Target, bacterial large ribosomal subunit protein uL29: MKKSQRKEIKEKTFEELQADGRNLRQELLHLRLQQASAQLEKSARLNTLRRDIARIETRLSQIRISKAAAPAQTAG

Starting design, a 125-residue nanobody: QVQLVESGGGSVQAGGSLRLSCAASGQFSPIRVFGWFRQAPGKEREGVAALKKSDGSTYYADSVKGRFTVSLDNAKNTVYLQMNSLKPEDTALYYCAARFSDLFNYLDEERYSYWGQGTQVTVSA

Folding the sequences together gives this model.
């Protein structure tokens, strides 16, 4: 993952990342419904979607853990 | 489900202009980025231009920068690619694509889930 990609995830808010996660899961469902006739070309996209979803969930967990470890003063 | 339909392709002489359109139908609310891709004969498909829906930011491949302009008409849910100063190297099948996330490279075809059928652009010397 490029430096700009890591920076981009870190710049998003918790709410934005939650929305990104929901949108990517919706894409995943749509692609699974389509894959019966285009399996070869869609398998790479499915892997990329799964990886991006995992990256988002990791960042959401990091934010949640950070907030729990530093109450009140970081809520601004 | 999102459907994308391209139009506006055709044949022009070098130096000419064409405007491609991409009408989007279905679920528009989750769409975050529109992209234009092309595949020339004997070449891999490549990203050409992209537009981030939230702030209108545009992104271009170096090979088309200054000549192509991507734009969006939100009222019509239609994305345009204005192609000026066309060269024979621009000859390709042009695809419209959409994705529900604005994370990461917007010219990376592997991050797009919704694709049109393509419209042919042919530029004669």
């Amino acid at each position: 993952m490029k430096k700009s990609q890591r920076k981009e995830i870190k710049e998003k808010t918790f709410e934005e990342l939650q929305a990104d996660g929901r949108n990517l899961r919706q894409e995943l469902l749509h692609l699974r419904l389509q894959q019966a006739s285009a399996q070869l070309e869609k398998s790479a996209r499915l892997n990329t979607l799964r990886r991006d979803i995992a990256r988002i969930e990791t960042r959401l967990s990091q934010i949640r853990i950070s907030k729990a470890a530093a109450p009140a003063q970081t809520a601004g | 489900q999102v459907q994308l339909v391209e139009s506006g392709g055709g044949s022009v002489q070098a130096g000419g202009s064409l405007r491609l359109s991409c009408a989007a139908s279905g679920q528009f609310s989750p769409i975050r980025v529109f992209g234009w891709f092309r595949q020339a004969p004997g070449k891999e498909r490549e990203g050409v231009a992209a537009l981030k829906k939230s702030d209108g930011s545009t992104y271009y491949a170096d090979s088309v920068k200054g000549r192509f302009t991507v734009s969006l008409d939100n009222a019509k849910n239609t994305v345009y690619l204005q192609m000026n100063s066309l060269k024979p190297e621009d000859t390709a099948l042009y695809y419209c694509a959409a994705r529900f996330s604005d994370l990461f490279n917007y010219l990376d075809e592997e991050r797009y889930s919704y694709w049109g059928q393509g419209t042919q652009v042919t530029v004669s010397a």

The site is largely helical. The binder's CDR3 lies against target Glu8, Ile9, Lys12, Leu24, Glu27, His30 and Asp52, while CDR1 reaches Asp20 and His30. Numbering is sequential along each chain, not by an antibody scheme. All structures and outcomes here are computed, and no affinity has been measured. Mutations are always in the binder, and they are carried forward only when a candidate improves on the best design so far.

The first candidate combines p.Arg99Lys, p.Asp102Tyr and p.Ser113Arg. Arg99 grazes target Glu27, Asp102 forms a salt bridge with Lys12, and Ser113 hydrogen-bonds to Glu27. The model says these mutations greatly weaken the interface. No reliable pose emerges, possibly because bulky side chains replace small polar ones.

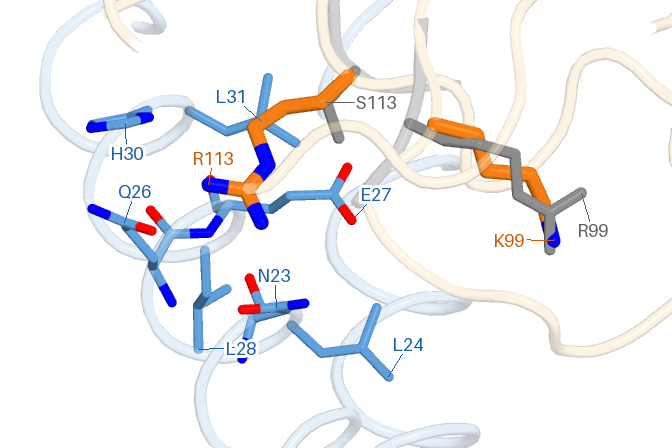
p.Ser113Arg and p.Arg99Lys on the earlier pose near target Glu27 and Leu31, with old side chains gray, new ones orange and target residues blue. The close-ups each come from a single predicted structure, whose polar contacts are dashed; the text counts only contacts that most of the models share.

The next pairs p.Arg99Lys with p.Pro30Leu, p.Asp102Thr and p.Asn105Gly. Pro30 brushes target Asn23 and Gln26, and Asn105 brushes Gln5. According to the structural model, binding decreases. The pose is uncertain, and no single mutation can be blamed.

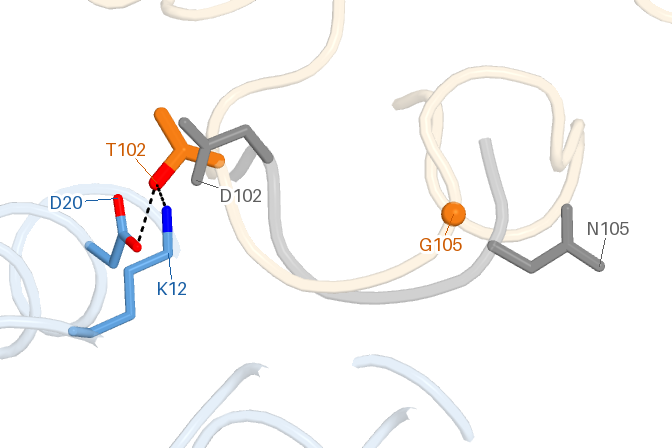
p.Asp102Thr and p.Asn105Gly, with target Lys12 and Asp20.

On its own, p.Leu103Ser replaces a leucine nestled against target Glu8, Ile9, Lys12 and Ile56. It weakens predicted binding. The pose shifts, Ser103 meets Lys12 and Asp20, and binder Phe104 loses its backbone hydrogen bond to Glu8. Serine probably supplies too little nonpolar surface to anchor the loop.

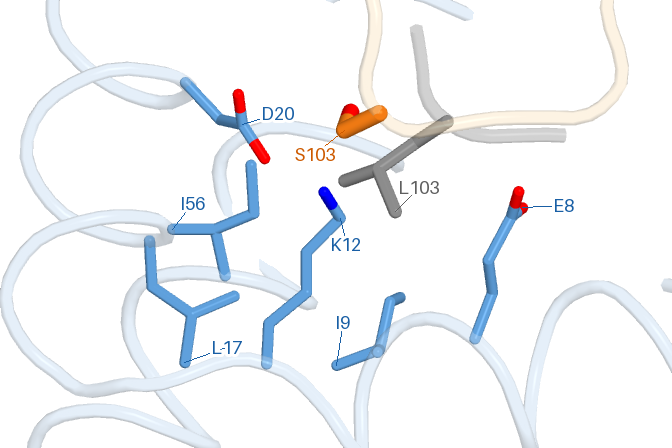
p.Leu103Ser, with target Ile9, Lys12 and Ile56.

Together, p.Asp102His, p.Leu103Trp and p.Glu109Gln alter the Lys12 salt bridge, the same leucine and a residue without steady target contact. Following these mutations, the modelled complex is less stable. Its arrangement is unclear; tryptophan may be too large here.

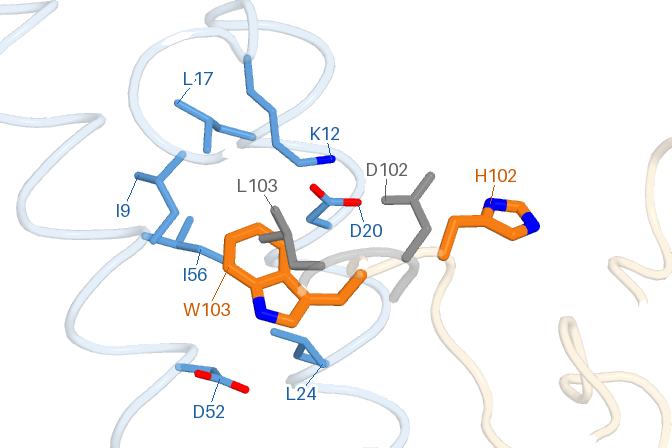
p.Leu103Trp and p.Asp102His, with target Lys12, Asp20 and Leu24.

Another candidate carries p.Gln27His, p.Pro30Leu, p.Arg99Lys and p.Arg111Gln. Gln27 hydrogen-bonds to target His30, while Arg111 pairs with Asp52 but sits near the like-charged Arg55. The model says the set strengthens the interface, making this the best design so far. His27 and Leu30 both rest against target His30, and Gln111 makes a backbone hydrogen bond to Arg45. Binder Tyr114 now bonds to the backbone of Glu27 and Leu31, and Asp108 pairs with Lys2. Added packing and reduced repulsion may both contribute.

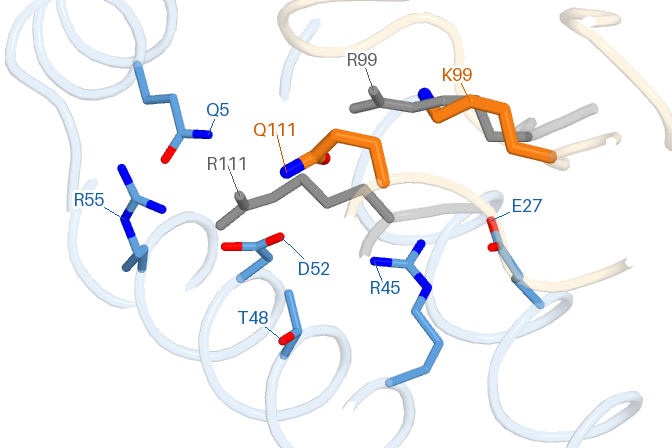
p.Arg111Gln and p.Arg99Lys, with target Glu27, Arg45, Asp52 and Arg55.

On this background come p.Leu103Ile, p.Tyr112Phe and p.Ser113Arg. Leu103 now lies against target Glu8, Lys12, Asp20 and Leu24, Tyr112 skims Arg45, and Ser113 hydrogen-bonds to Glu27 and Arg45. According to the structural model, binding decreases sharply. The binder has no dependable placement, and an arginine at 113 could repel Arg45.

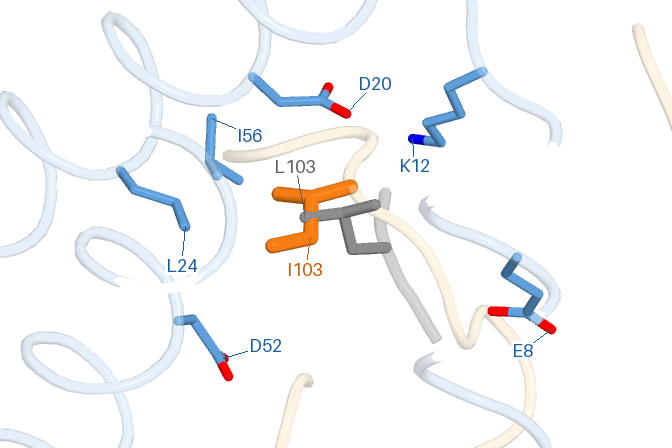
p.Leu103Ile, with target Lys12, Asp20 and Leu24.

The next mutations are p.Leu30Phe, p.Lys99Trp, p.Phe100Leu and p.Phe104Leu. Leu30 touches target His30 and Lys99 grazes Glu27; Phe100 covers Gln26, Glu27 and His30, and Phe104 covers Gln5, Ile9 and Asp52. The combination greatly weakens predicted binding. No pose is convincing, perhaps because leucine cannot replace the broad aromatic faces.

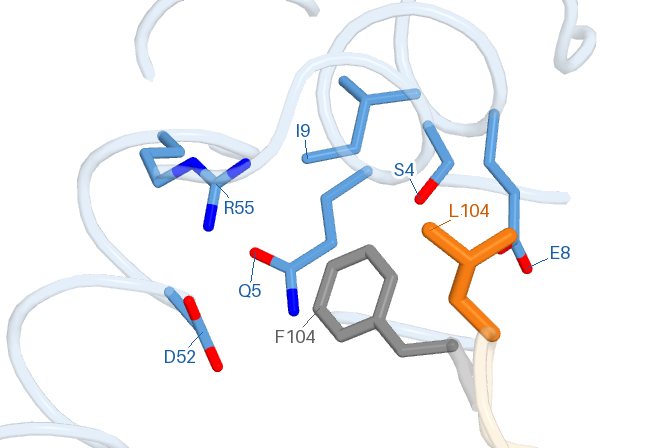
p.Phe104Leu on the earlier pose, with target Gln5, Ile9 and Asp52.

Alone, p.Phe104Tyr adds a hydroxyl to the ring beside target Ile9. Following this mutation, the modelled complex is far less stable. The pose becomes uncertain, suggesting that the ring's tip has no room or no partner for a polar group.

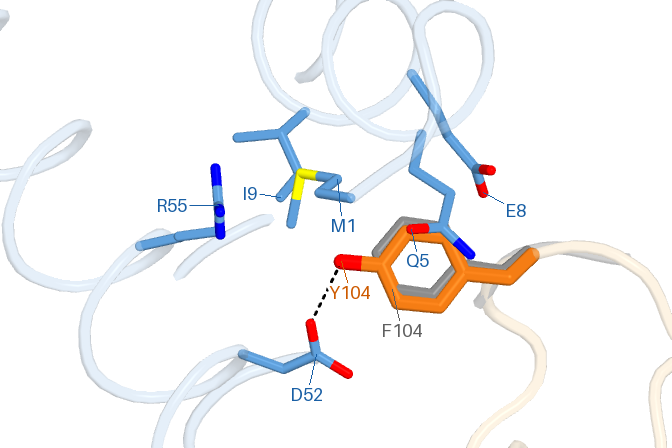
p.Phe104Tyr, with target Gln5, Ile9 and Asp52.

The single mutation p.Asp102Asn neutralizes an aspartate that, in the current model, lies near target Asp20 without its original salt bridge. The model says it strengthens the interface, and it is kept. Asn102 only brushes Glu8, while binder Arg32 gains a hydrogen bond to Asn23. Removing repulsion while preserving shape is the likely benefit; the earlier replacements also removed the charge, but changed the shape and came with other mutations.

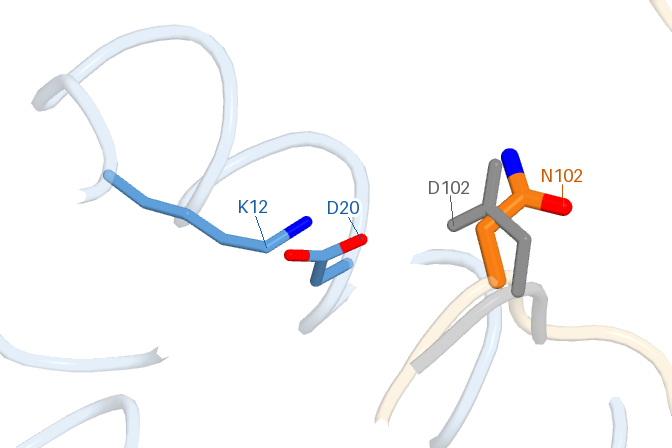
p.Asp102Asn, with target Lys12 and Asp20.

Next come p.Phe28Tyr, p.Arg32Lys and p.Glu110Gly. Phe28 has no steady contact, Arg32 bonds to target Asn23, and Glu110 bonds through its backbone to Arg45. According to the structural model, binding increases, and this becomes the best design so far. Tyr28 stays off the target, Lys32 merely grazes Asn23, Gly110 keeps the backbone bond, and the Asp108 salt bridge disappears. These contacts do not explain the gain.

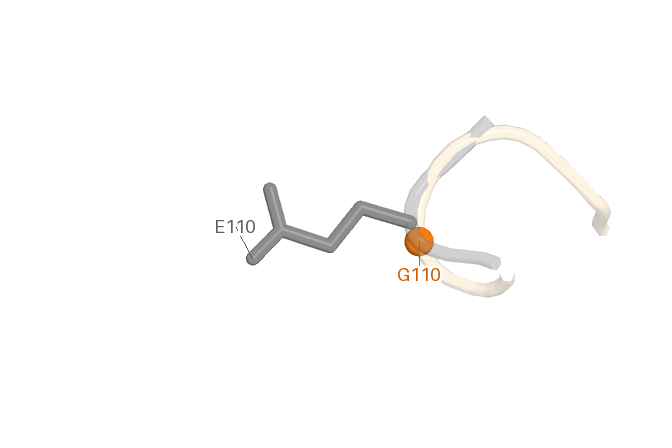
p.Glu110Gly, with no target residue close enough to draw.

A further candidate joins p.Lys32Gln, p.Ser101His and p.Tyr114Leu. Besides Lys32 near target Asn23, it replaces Ser101, which sits against Leu24, and Tyr114, which lies along Glu27, Leu31 and Gln34. It markedly weakens predicted binding. The pose is unresolved; histidine may crowd Leu24, and leucine cannot reproduce tyrosine's side-chain hydrogen bonding.

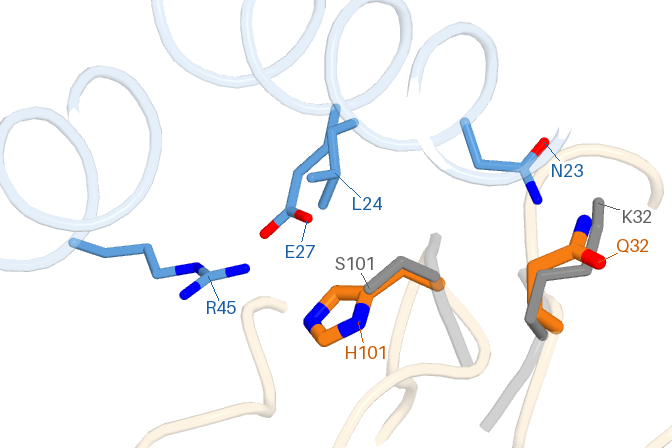
p.Ser101His and p.Lys32Gln, with target Asn23 and Leu24.

By itself, p.Leu103Val shortens the side chain touching target Lys12, Asp20 and Leu24. Following this mutation, the modelled complex is much less stable. Val103 still meets Asp20 and Leu24 but no longer Lys12, and binder His27 loses its hydrogen bond to His30. Hydrophobicity without leucine's shape appears insufficient.

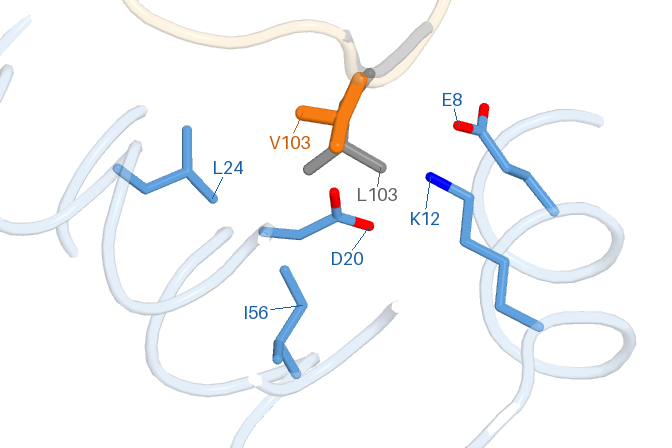
p.Leu103Val, with target Lys12, Asp20 and Leu24.

The mutations p.Gly110Met, p.Gln111Ser, p.Ser113Glu and p.Tyr114Asp change the stretch that hydrogen-bonds to target Arg45 and Glu27. The model says they severely weaken the interface. No clear pose remains, plausibly because the new carboxylates repel Glu27.

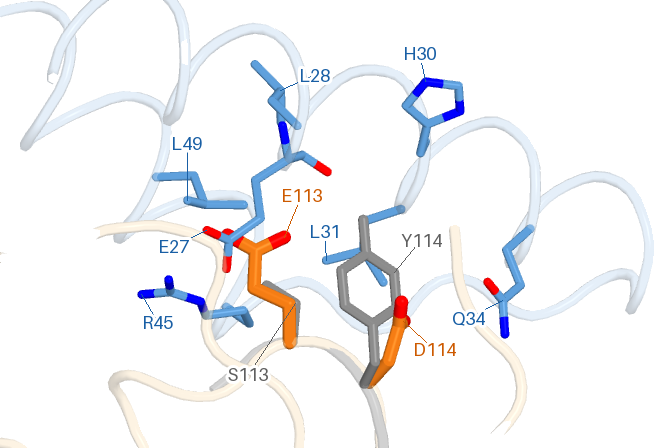
p.Ser113Glu and p.Tyr114Asp on the earlier pose, with target Glu27, Leu31 and Arg45.

With p.Leu103Thr, a short polar residue replaces the leucine beside target Lys12 and Leu24. According to the structural model, binding decreases steeply. The binder's position is uncertain, consistent with lost nonpolar packing.

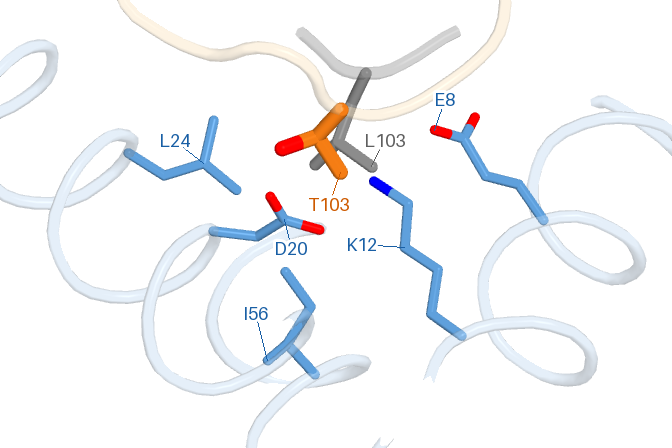
p.Leu103Thr, with target Lys12, Asp20 and Leu24.

At the same position, p.Leu103Gln offers a longer side chain ending in an amide. It greatly weakens predicted binding. Again no pose is trustworthy, so length alone does not seem to substitute for leucine's hydrocarbon tip.

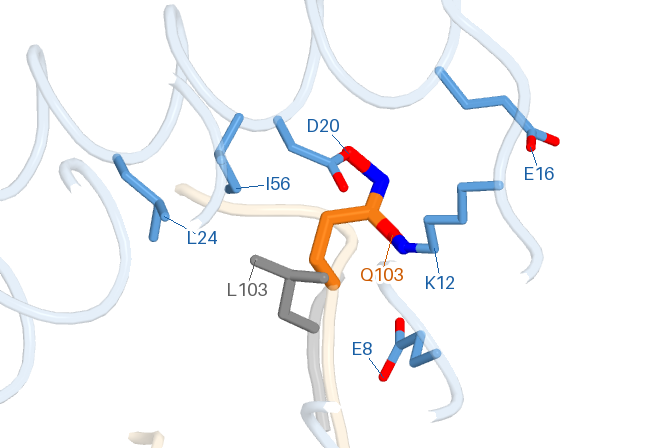
p.Leu103Gln, with target Lys12, Asp20 and Leu24.

Together, p.His27Gln, p.Gly110Glu and p.Gln111Arg restore starting residues. His27 both touches and hydrogen-bonds to target His30, and the other two bond to Arg45 through their backbones. Following these reversions, the modelled complex is far less stable. The pose is ill-defined; Arg111 may bring back repulsion with Arg55, although its effect is not isolated.

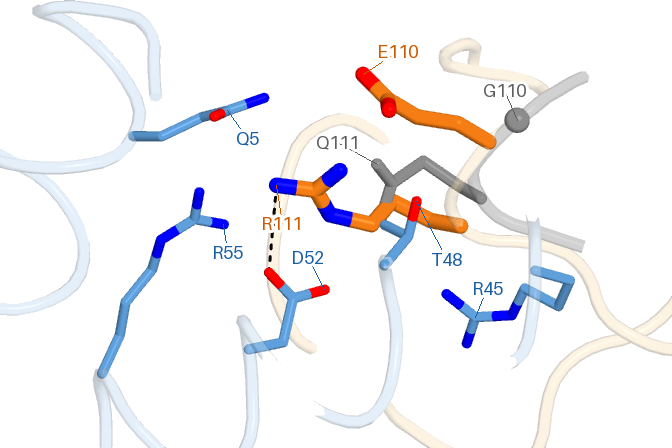
p.Gln111Arg and p.Gly110Glu, with target Arg45, Asp52 and Arg55.

Another candidate combines p.Lys99Asn, p.Phe100Thr and p.Tyr114Val, all at residues touching target Glu27. The model says they greatly weaken the interface. The binder finds no settled position, probably because the aromatic cover over this helix is gone.

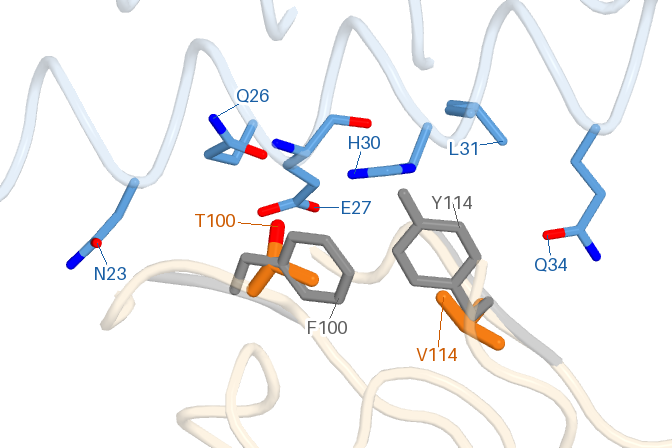
p.Phe100Thr and p.Tyr114Val on the earlier pose, with target Glu27, His30 and Leu31.

The set p.Lys99Thr, p.Phe100Val, p.Tyr112Lys and p.Tyr114Gly alters those same positions plus Tyr112, which skims target Arg45. According to the structural model, binding decreases sharply. No reliable pose results, which again suggests that the rings matter, though Lys112 could also repel Arg45.

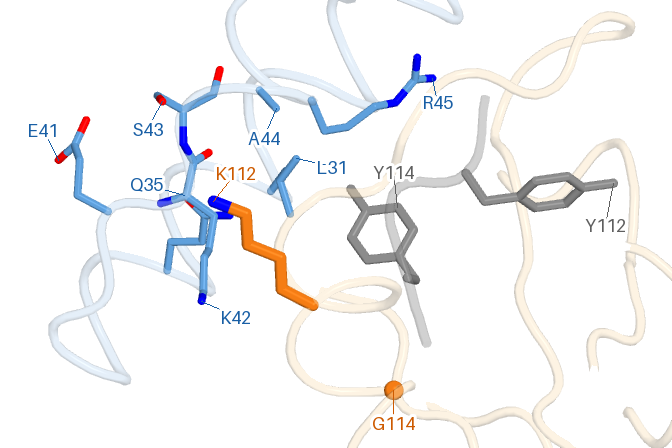
p.Tyr114Gly and p.Tyr112Lys on the earlier pose, with target Leu31, Lys42 and Arg45.

Alone, p.His27Gln removes the imidazole that rests on and bonds to target His30. It greatly weakens predicted binding. Gln27 keeps the hydrogen bond but not the packing, binder Gln1 and Val2 lose contact with Gln34, and Tyr114 loses its bond to the Glu27 backbone. The ring probably helps seat this whole edge of the interface.

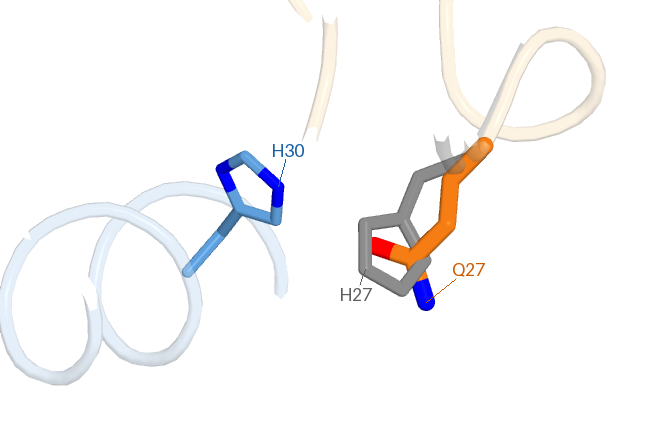
p.His27Gln, with target His30.

The best design overall carries p.Gln27His, p.Phe28Tyr, p.Pro30Leu, p.Arg32Lys, p.Arg99Lys, p.Asp102Asn, p.Glu110Gly and p.Arg111Gln. Its interface is confidently modelled, and its predicted binding is far better than that of the starting design.

Final sequence: QVQLVESGGGSVQAGGSLRLSCAASGHYSLIKVFGWFRQAPGKEREGVAALKKSDGSTYYADSVKGRFTVSLDNAKNTVYLQMNSLKPEDTALYYCAAKFSNLFNYLDEGQYSYWGQGTQVTVSA

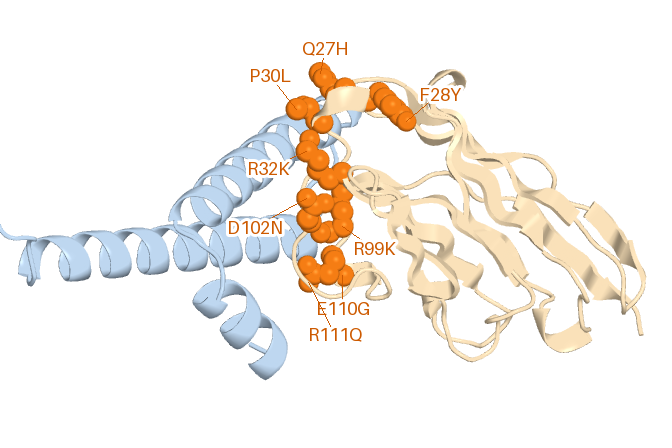
The whole final complex, with the target pale blue, the binder pale orange and side chains differing from the start as orange spheres.

The predictions favor a binder with closely fitted packing along the target's helices. Single mutations support histidine at binder position 27 against target His30, neutral asparagine at 102 near Asp20, leucine at 103 against Lys12, Asp20 and Leu24, and phenylalanine at 104 against Gln5, Glu8 and Ile9. Combined mutations suggest, less firmly, keeping aromatic Phe100 and Tyr114 around target Glu27, with small serines at 101 and 113. Positions 110 and 111 hold Arg45 through their backbones, and the binder's N-terminus meets Gln34 and Ser37. The predictions disfavor shorter or polar residues at 103, a hydroxyl on the ring at 104, negative charge near Asp20 and, more tentatively, loss of the other aromatic rings or charged residues at 113 and 114.